Target, Type I restriction enzyme HsdR N-terminal domain-containing protein from Bacteroidota: MQTNDSFRIRIIDGKKKIFDPIRKAYVAFTPEEMVRQAYLKYLINELHIPEIAISVEKKVVYNSLTKRYDIVVAKPDGSVLLAVECKAESIEINENTLHQLAMYNRELQAKYLVLYNGKEQVVLKQNKLDYLRIEELPSYKEMIASV

Starting binder: MKKLTDEEYDKIIDSILKEILKQVDDYFKEYGVPLDSPAWQKPIKKKARNHLLYNLGSSPDPEKTEELLEKLDKKLAKKLKKRNKKFYKALKKQ

Folding the sequences together gives this model.
């Protein structure tokens, strides 16, 4: 059974909780949290992103605006390499969805943007002033090397 | 949860620092970055604090917890400052 058996789920004070290894805390067990935790495992185990470079539910401030991202990954210089939004519901993938993801996040200047729902992902890579859709994220080292 | 002595709390703090600083050292070795930037100092401090809170659970009262967090912060800052000093010395030799 493919269950991602490394997920740590417990009952704490009568409430079902799931462990977040980045925040070092049991957090509310919800469909969206499950999607976030699944993507974290992918980032760490498959893309080899060092945990020190990963932040969860990070607030990013730009031009007096604040945006919260589900997952943010830093470059070595400390700027944002990757921003991820996680949803528990289906993502309708069309030109409007891609445009909205790119425009909503253009001030962040992240090299990569992801929208993930647990089954499907939309991955955008920065190209000059725009974003282009790619099939999947490369490894951390590859993301850093394509400066 | 058992009440811990100050010595036992210090051992927990030192263990957390060892783990966090190993991650810092591994990353620094791989990517050659200075650690004095707020872009790194703030997340590293937060990660260390979260680790301590996890190890403490609900054991000590909030006042003791804050005391331990401040002790952790002070020790972490000192160890990061030492690492930054080594980094800049190595850079000058090149």
């Amino acid at each position: 059974m493919q269950t991602n058996d490394s997920f740590r789920i417990r009952i704490i004070d009568g409430k079902k909780k799931i462990f977040d290894p980045i925040r070092k805390a049991y957090v509310a067990f919800t469909p969206e949290e499950m999607v976030r935790q699944a993507y974290l495992k992918y980032l760490i185990n498959e893309l080899h992103i060092p945990e020190i470079a990963i932040s969860v539910e990070k607030k990013v401030v730009y031009n007096s605006l604040t945006k919260r991202y589900d997952i943010v990954v830093a470059k070595p210089d400390g700027s944002v390499l990757l921003a991820v939004e996680c949803k528990a519901e289906s993502i309708e993938i069309n030109e409007n969805t891609l445009h909205q993801l790119a425009m909503y996040n253009r001030e962040l200047q992240a090299k990569y943007l992801v929208l993930y729902n647990g089954k499907e992902q939309v991955v955008l890579k920065q190209n000059k002033l725009d974003y282009l859709r790619i099939e999947e994220l490369p490894s951390y080292k590859e993301m850093i090397a394509s400066v | 949860m058992k009440k811990l002595t100050d010595e036992e709390y210090d051992k927990i703090i030192d263990s957390i620092l060892k783990e966090i600083l190993k991650q810092v050292d591994d990353y620094f070795k791989e990517y050659g970055v200075p650690l004095d930037s707020p872009a790194w100092q703030k997340p590293i401090k937060k990660k260390a604090r979260n680790h301590l809170l996890y190890n403490l659970g609900s054991s000590p009262d909030p006042e003791k917890t804050e005391e331990l967090l401040e002790k952790l912060d002070k020790k972490l800052a000192k160890k990061l400052k030492k690492r930054n000093k080594k980094f800049y010395k190595a850079l000058k030799k090149q």

All structures and binding outcomes here are predictions from modelled interfaces, not measurements.

## Step 1: K47H+H51Y

In the binder's second helix, K47 packs on target I52 and hydrogen-bonds to the backbone of E51 and I54, while H51 grazes target K24. Once K47H+H51Y is introduced, predicted binding weakens, so the starting design remains the template. Y51 packs on K24, but H47 only brushes E51 and I52. The lost backbone bonds probably outweigh the added packing.

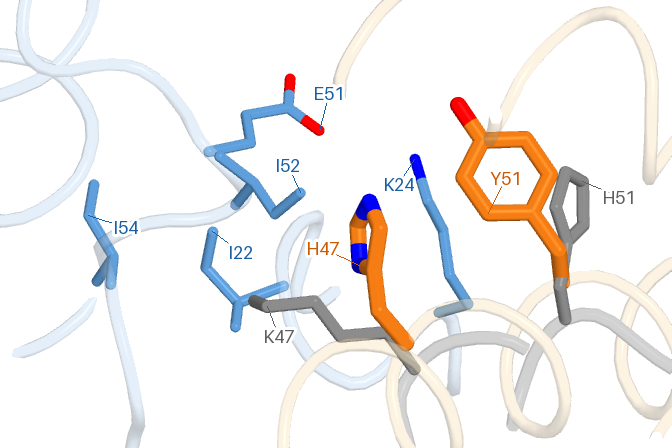
K47H+H51Y near target K24, E51, I52 and I54, with old side chains gray, new ones orange and target residues blue. Each close-up shows one of several predicted models, with close polar atoms joined by dashes; only those that persist from model to model count as bonds in the text.

## Step 2: A39V+K47R

Binder A39 rests on target G78, and K47 bonds to the target backbone. If A39V+K47R goes ahead, the template is expected to remain the better binder. V39 keeps the G78 contact. R47 forms a salt bridge with target E51, apparently a poor trade for the backbone bonds and I52 packing.

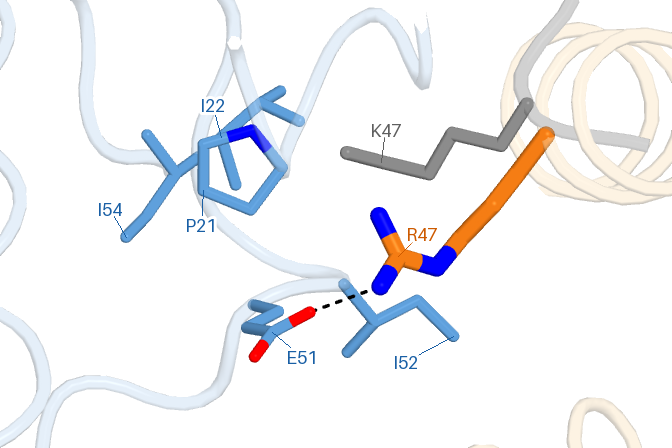
K47R beside target I22, E51, I52 and I54.

## Step 3: Y27F+E30M+Y54F

In the binder's first helix, Y27 packs on target P50, I52, P76 and Y140, hydrogen-bonding to Y140, and E30 forms a salt bridge with target K141. Binder Y54 bonds to target R8 and lies against F19, K24 and Y26. In the Y27F+E30M+Y54F variant, predicted recognition is poorer. Both phenylalanines preserve the packing, but all these polar links disappear, which may explain the decline.

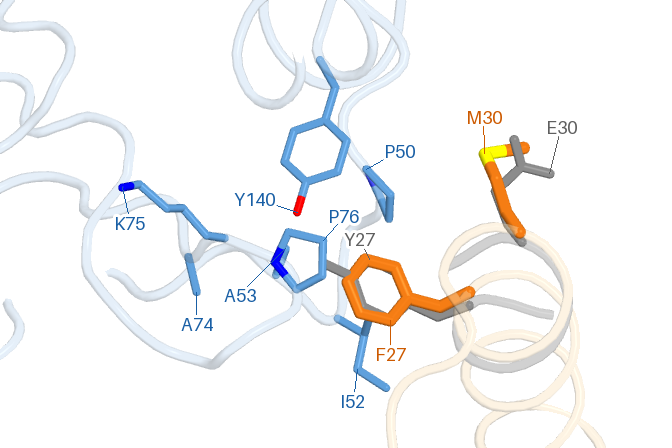
Y27F+E30M with target P50, I52, P76 and Y140.

## Step 4: Q23M+H51Y

Binder Q23 packs on target I52, and H51 barely reaches target K24. Once Q23M+H51Y is introduced, the binder is predicted to hold tighter, and this becomes the template. M23 stays on I52, binder L35 joins it, and Y51 packs on K24. More nonpolar contact plausibly helps, though the mutations share the credit.

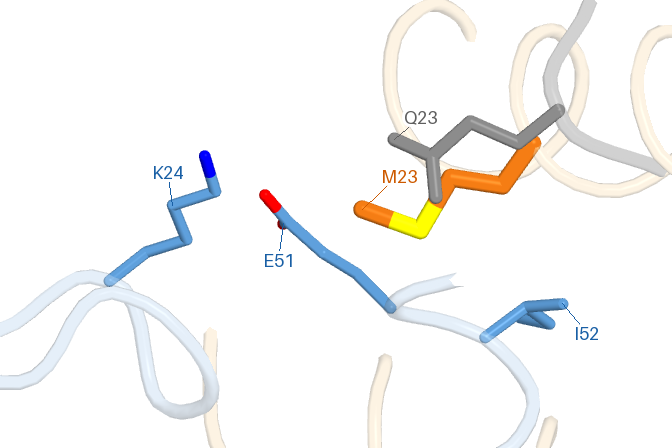
Q23M near target K24, E51 and I52.

## Step 5: E30L+V33G+Y51K

Binder E30 pairs with target K141, V33 in the loop touches target P76, and Y51 lies on target K24. If E30L+V33G+Y51K goes ahead, the template is predicted to be by far the better binder. L30 and G33 make no stable contact, and K51 puts a positive charge beside K24. Lost contacts and repulsion probably add up.

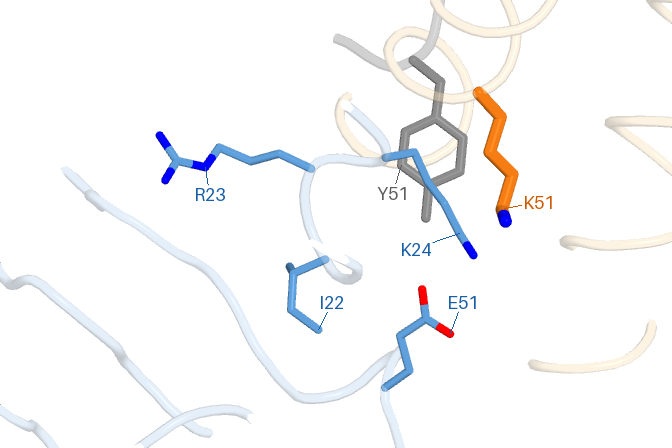
Y51K beside target I22, R23 and K24.

## Step 6: Y27D+Y31T

Binder Y27 covers target P50, I52, P76 and Y140, and Y31 covers P50, Y140, K141 and I144. In the Y27D+Y31T variant, predicted recognition is far poorer. No reliable pose emerges, so new contacts cannot be assigned. Small polar side chains probably cannot replace two rings on this largely hydrophobic patch.

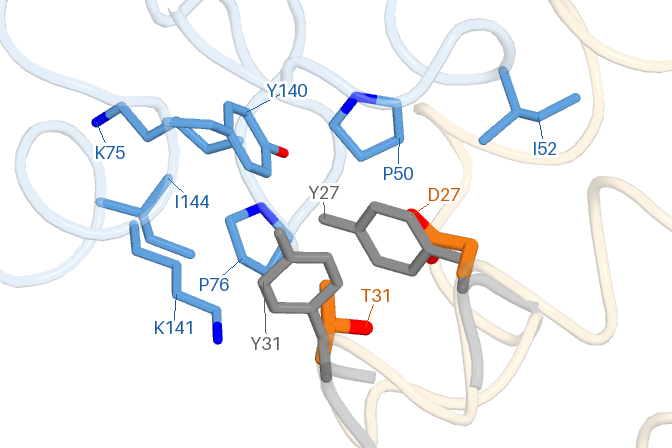
Y27D+Y31T laid onto the template's pose, near target P50, P76, Y140 and I144.

## Step 7: Y27K+K47R

Binder Y27 hydrogen-bonds to target Y140, and both it and K47 pack on target I52. Once Y27K+K47R is introduced, predicted binding becomes much weaker. Again the pose is uncertain. A charge in the ring's hydrophobic seat is a likely cause, although R47 also featured in a weaker variant earlier.

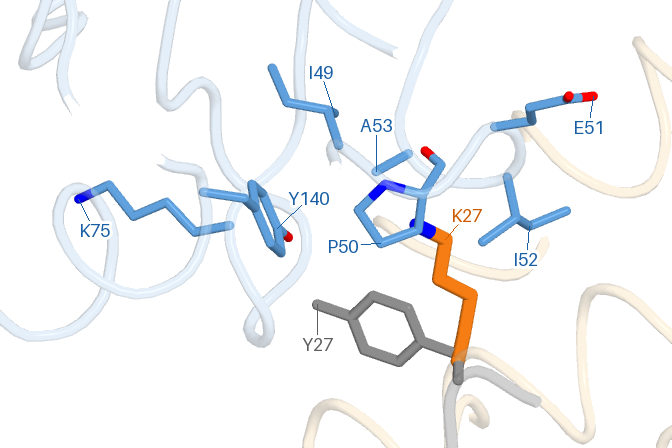
Y27K laid onto the template's pose, near target P50, I52 and Y140.

## Step 8: I44Y+K47Y

Binder I44 and K47 both pack on target I52. If I44Y+K47Y goes ahead, the template is expected to stay far ahead. Y44 retains I52, while Y47 leaves it to hydrogen-bond with target K24 and E51, and binder L35 loses it too. Two large rings may disturb the packing around I52.

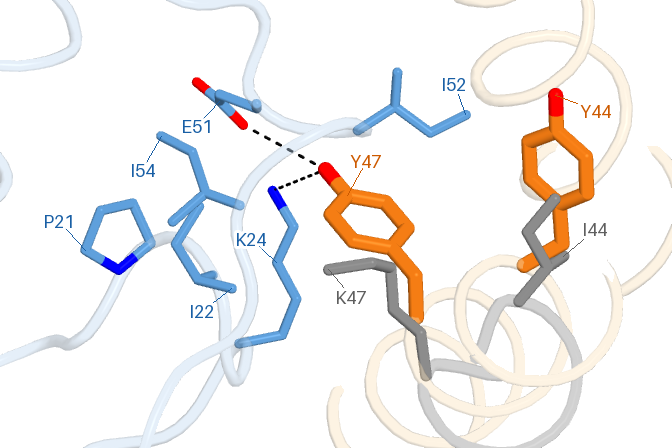
I44Y+K47Y with target K24, E51, I52 and I54.

## Step 9: M23Q+Q41N

Binder M23 sits on target I52, whereas Q41 has no lasting target contact. In the M23Q+Q41N variant, predicted recognition is essentially intact, and the template is kept. Q23 packs on I52 and bonds to its backbone, binder I44 loses I52, and N41 stays uninvolved. Methionine therefore seems dispensable, hinting that Y51 mattered more in step 4.

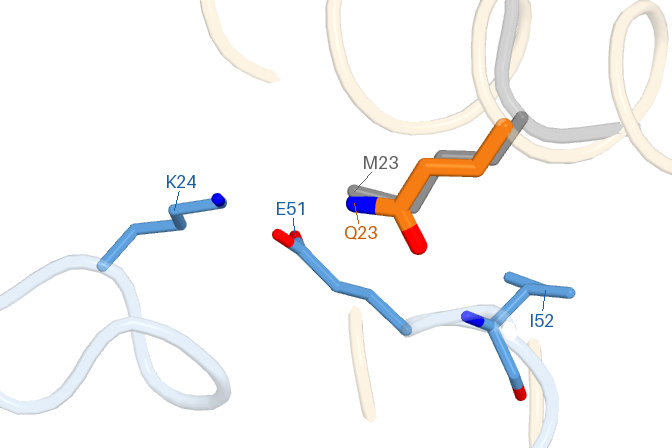
M23Q near target K24, E51 and I52.

## Step 10: E30D+L35G+Y51F

Binder E30 pairs with target K141, L35 touches target I52, and Y51 rests on target K24. Once E30D+L35G+Y51F is introduced, the modelled binding is weaker. F51 keeps K24, but D30 and G35 lose their partners, and binder A39, W40 and I44 shed contacts too. Aspartate may be too short for the salt bridge, and glycine may loosen the loop.

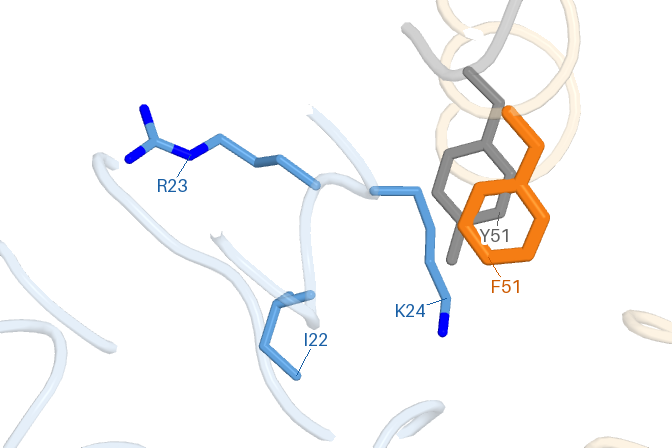
Y51F beside target I22, R23 and K24.

## Step 11: M23W+Y31Q

Binder M23 touches target I52, and Y31 spans target P50, Y140, K141 and I144. If M23W+Y31Q goes ahead, the template remains the better binder by prediction. The pose changes: W23 spreads over target I52, A53 and A74 through P76 and bonds to Y140, while Q31 bonds to the I144 backbone. The new arrangement apparently fails to make up for Y31's packing.

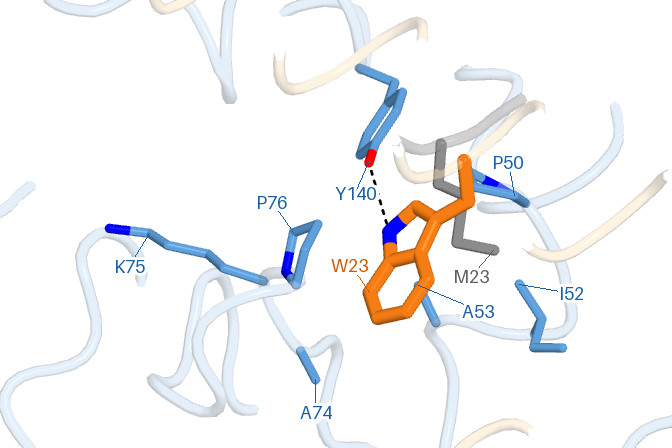
M23W with target I52, A53, P76 and Y140, the old binder laid onto the new pose.

## Step 12: P43I+N50Y+Y54F

Binder P43 grazes target K58, and in this template neither N50 nor Y54 holds a stable contact. In the P43I+N50Y+Y54F variant, predicted recognition is better, making it the new template. Y50 packs on target R23 and K24, F54 on F19 and K24, and binder S37 gains a bond to the target D77 backbone. I43 makes only glancing contacts. Rings against the long, partly nonpolar stems of arginine and lysine may help, as may removing a helix proline, but no mutation is isolated.

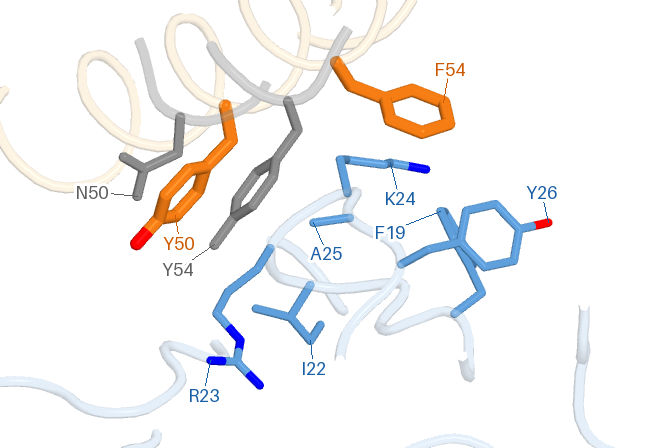
N50Y+Y54F against target F19, R23, K24 and Y26.

## Step 13: Y27F+K47L+Y50N

Binder Y27 bonds to target Y140, K47 bonds to the backbone of target E51 and I54, and Y50 packs on target R23 and K24. Once Y27F+K47L+Y50N is introduced, the binder is predicted to be far weaker. All three replacements still pack, but the hydrogen bonds vanish, as does that of binder S37. As in step 3, packing alone appears insufficient.

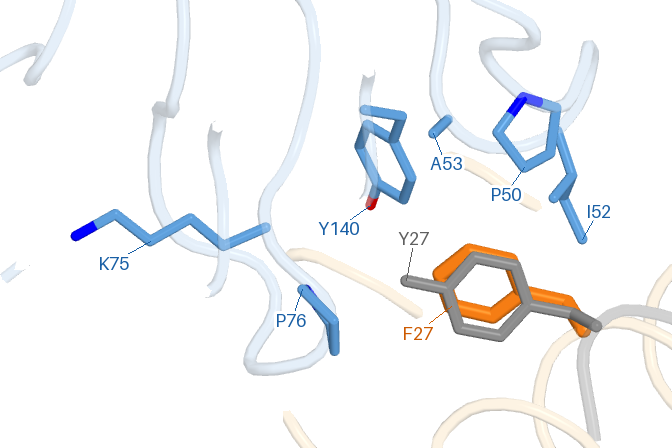
Y27F among target P50, I52, P76 and Y140.

## Step 14: S37G+K47H

Binder S37 bonds to the target D77 backbone, and K47 to that of E51 and I54. If S37G+K47H goes ahead, the template is predicted to be outperformed, so both mutations carry forward. G37 gives up its contact, but H47 packs on target I22 and I52 and bonds to the backbone of E51, I52 and I54. Histidine made no such bonds in step 1, so its fit probably depends on the surrounding binder residues. Glycine's contribution is unresolved.

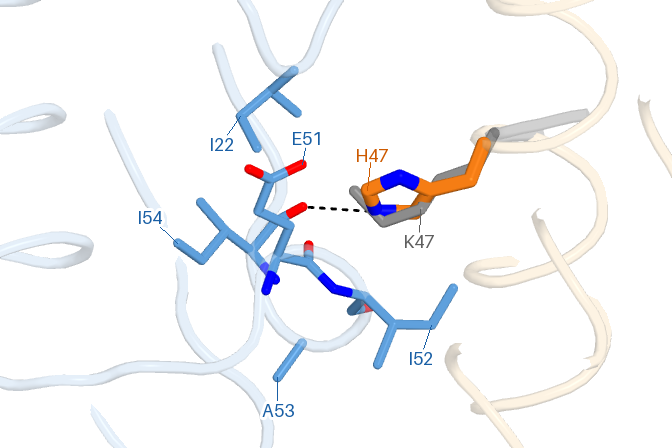
K47H with target I22, E51, I52 and I54.

## Step 15: M23E+I43F

Binder M23 packs on target I52, and I43 skims a surface including target K58 and A74. In the M23E+I43F variant, predicted recognition is far poorer. F43 packs on K58 and A74, but E23 barely meets I52, and binder H47 loses its bond to that residue's backbone. Charge beside I52 or extra bulk at position 43 could be responsible.

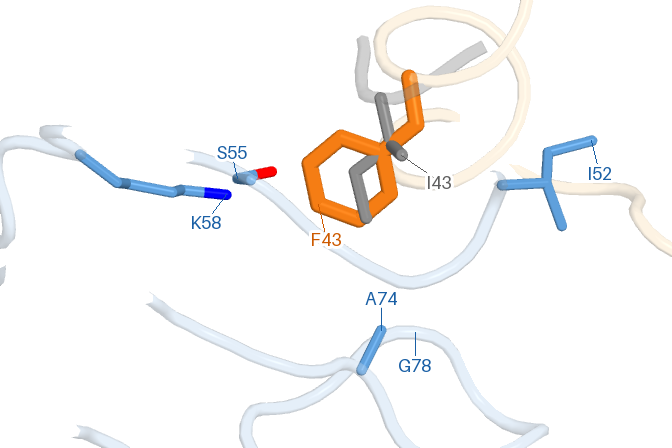
I43F near target I52, S55, K58, A74 and G78.

## Step 16: L35R+Y50M

Binder L35 packs on target I52, and Y50 on target I22, R23 and K24. Once L35R+Y50M is introduced, predicted binding falls sharply. R35 finds no stable partner, M50 keeps only R23, and binder H47 loses I22. Reduced cover at both sites probably outweighs the contacts that binder Y27 and Y31 gain with target P76.

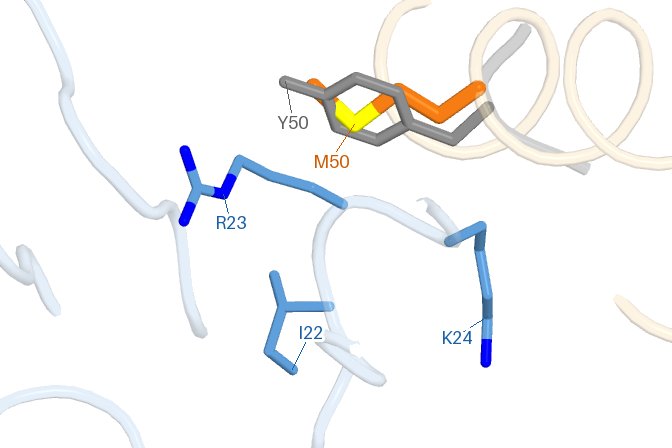
Y50M beside target I22, R23 and K24.

## What the predictions favor

The best design comes from step 14 and carries Q23M+S37G+P43I+K47H+N50Y+H51Y+Y54F. It has a confidently modelled interface and is predicted to bind far better than the start.

Final binder: MKKLTDEEYDKIIDSILKEILKMVDDYFKEYGVPLDGPAWQKIIKKHARYYLLFNLGSSPDPEKTEELLEKLDKKLAKKLKKRNKKFYKALKKQ

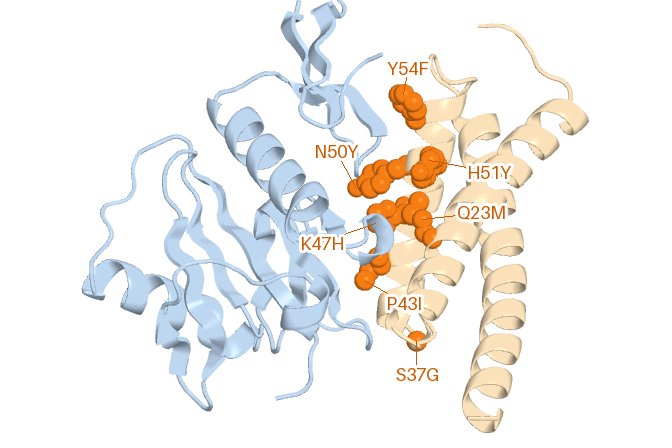
The final complex, with the target pale blue, the binder pale orange and side chains that differ from the start as orange spheres.

Since mutations came in groups, preferences at single positions are inferences. The predictions favor a hydrophobic collar around target I52, made of binder M23, L35, W40 and I44, with glutamine also tolerated at 23. W40, never mutated, also bonds to the target P76 backbone, while binder V33 and A39 cover P76 and G78.

Binder positions 27 and 31 favor tyrosines over the target's P50 and Y140 patch, with the Y27 hydroxyl bonding to Y140. Position 47 favors a side chain that hydrogen-bonds to the target backbone from E51 to I54: lysine, or histidine in the right surroundings. Aromatic rings at binder 50, 51 and 54 suit target F19 and I22 through K24. Every variant replacing binder E30 fares worse, although its salt bridge is absent from the final model.

The predictions argue against charges at binder 23, 27 and 35, a positive charge at 51 facing target K24, glycine at 33 or 35, larger rings at 23, 43 and 44, and trading the hydrogen bonds at 27 and 47 for packing alone.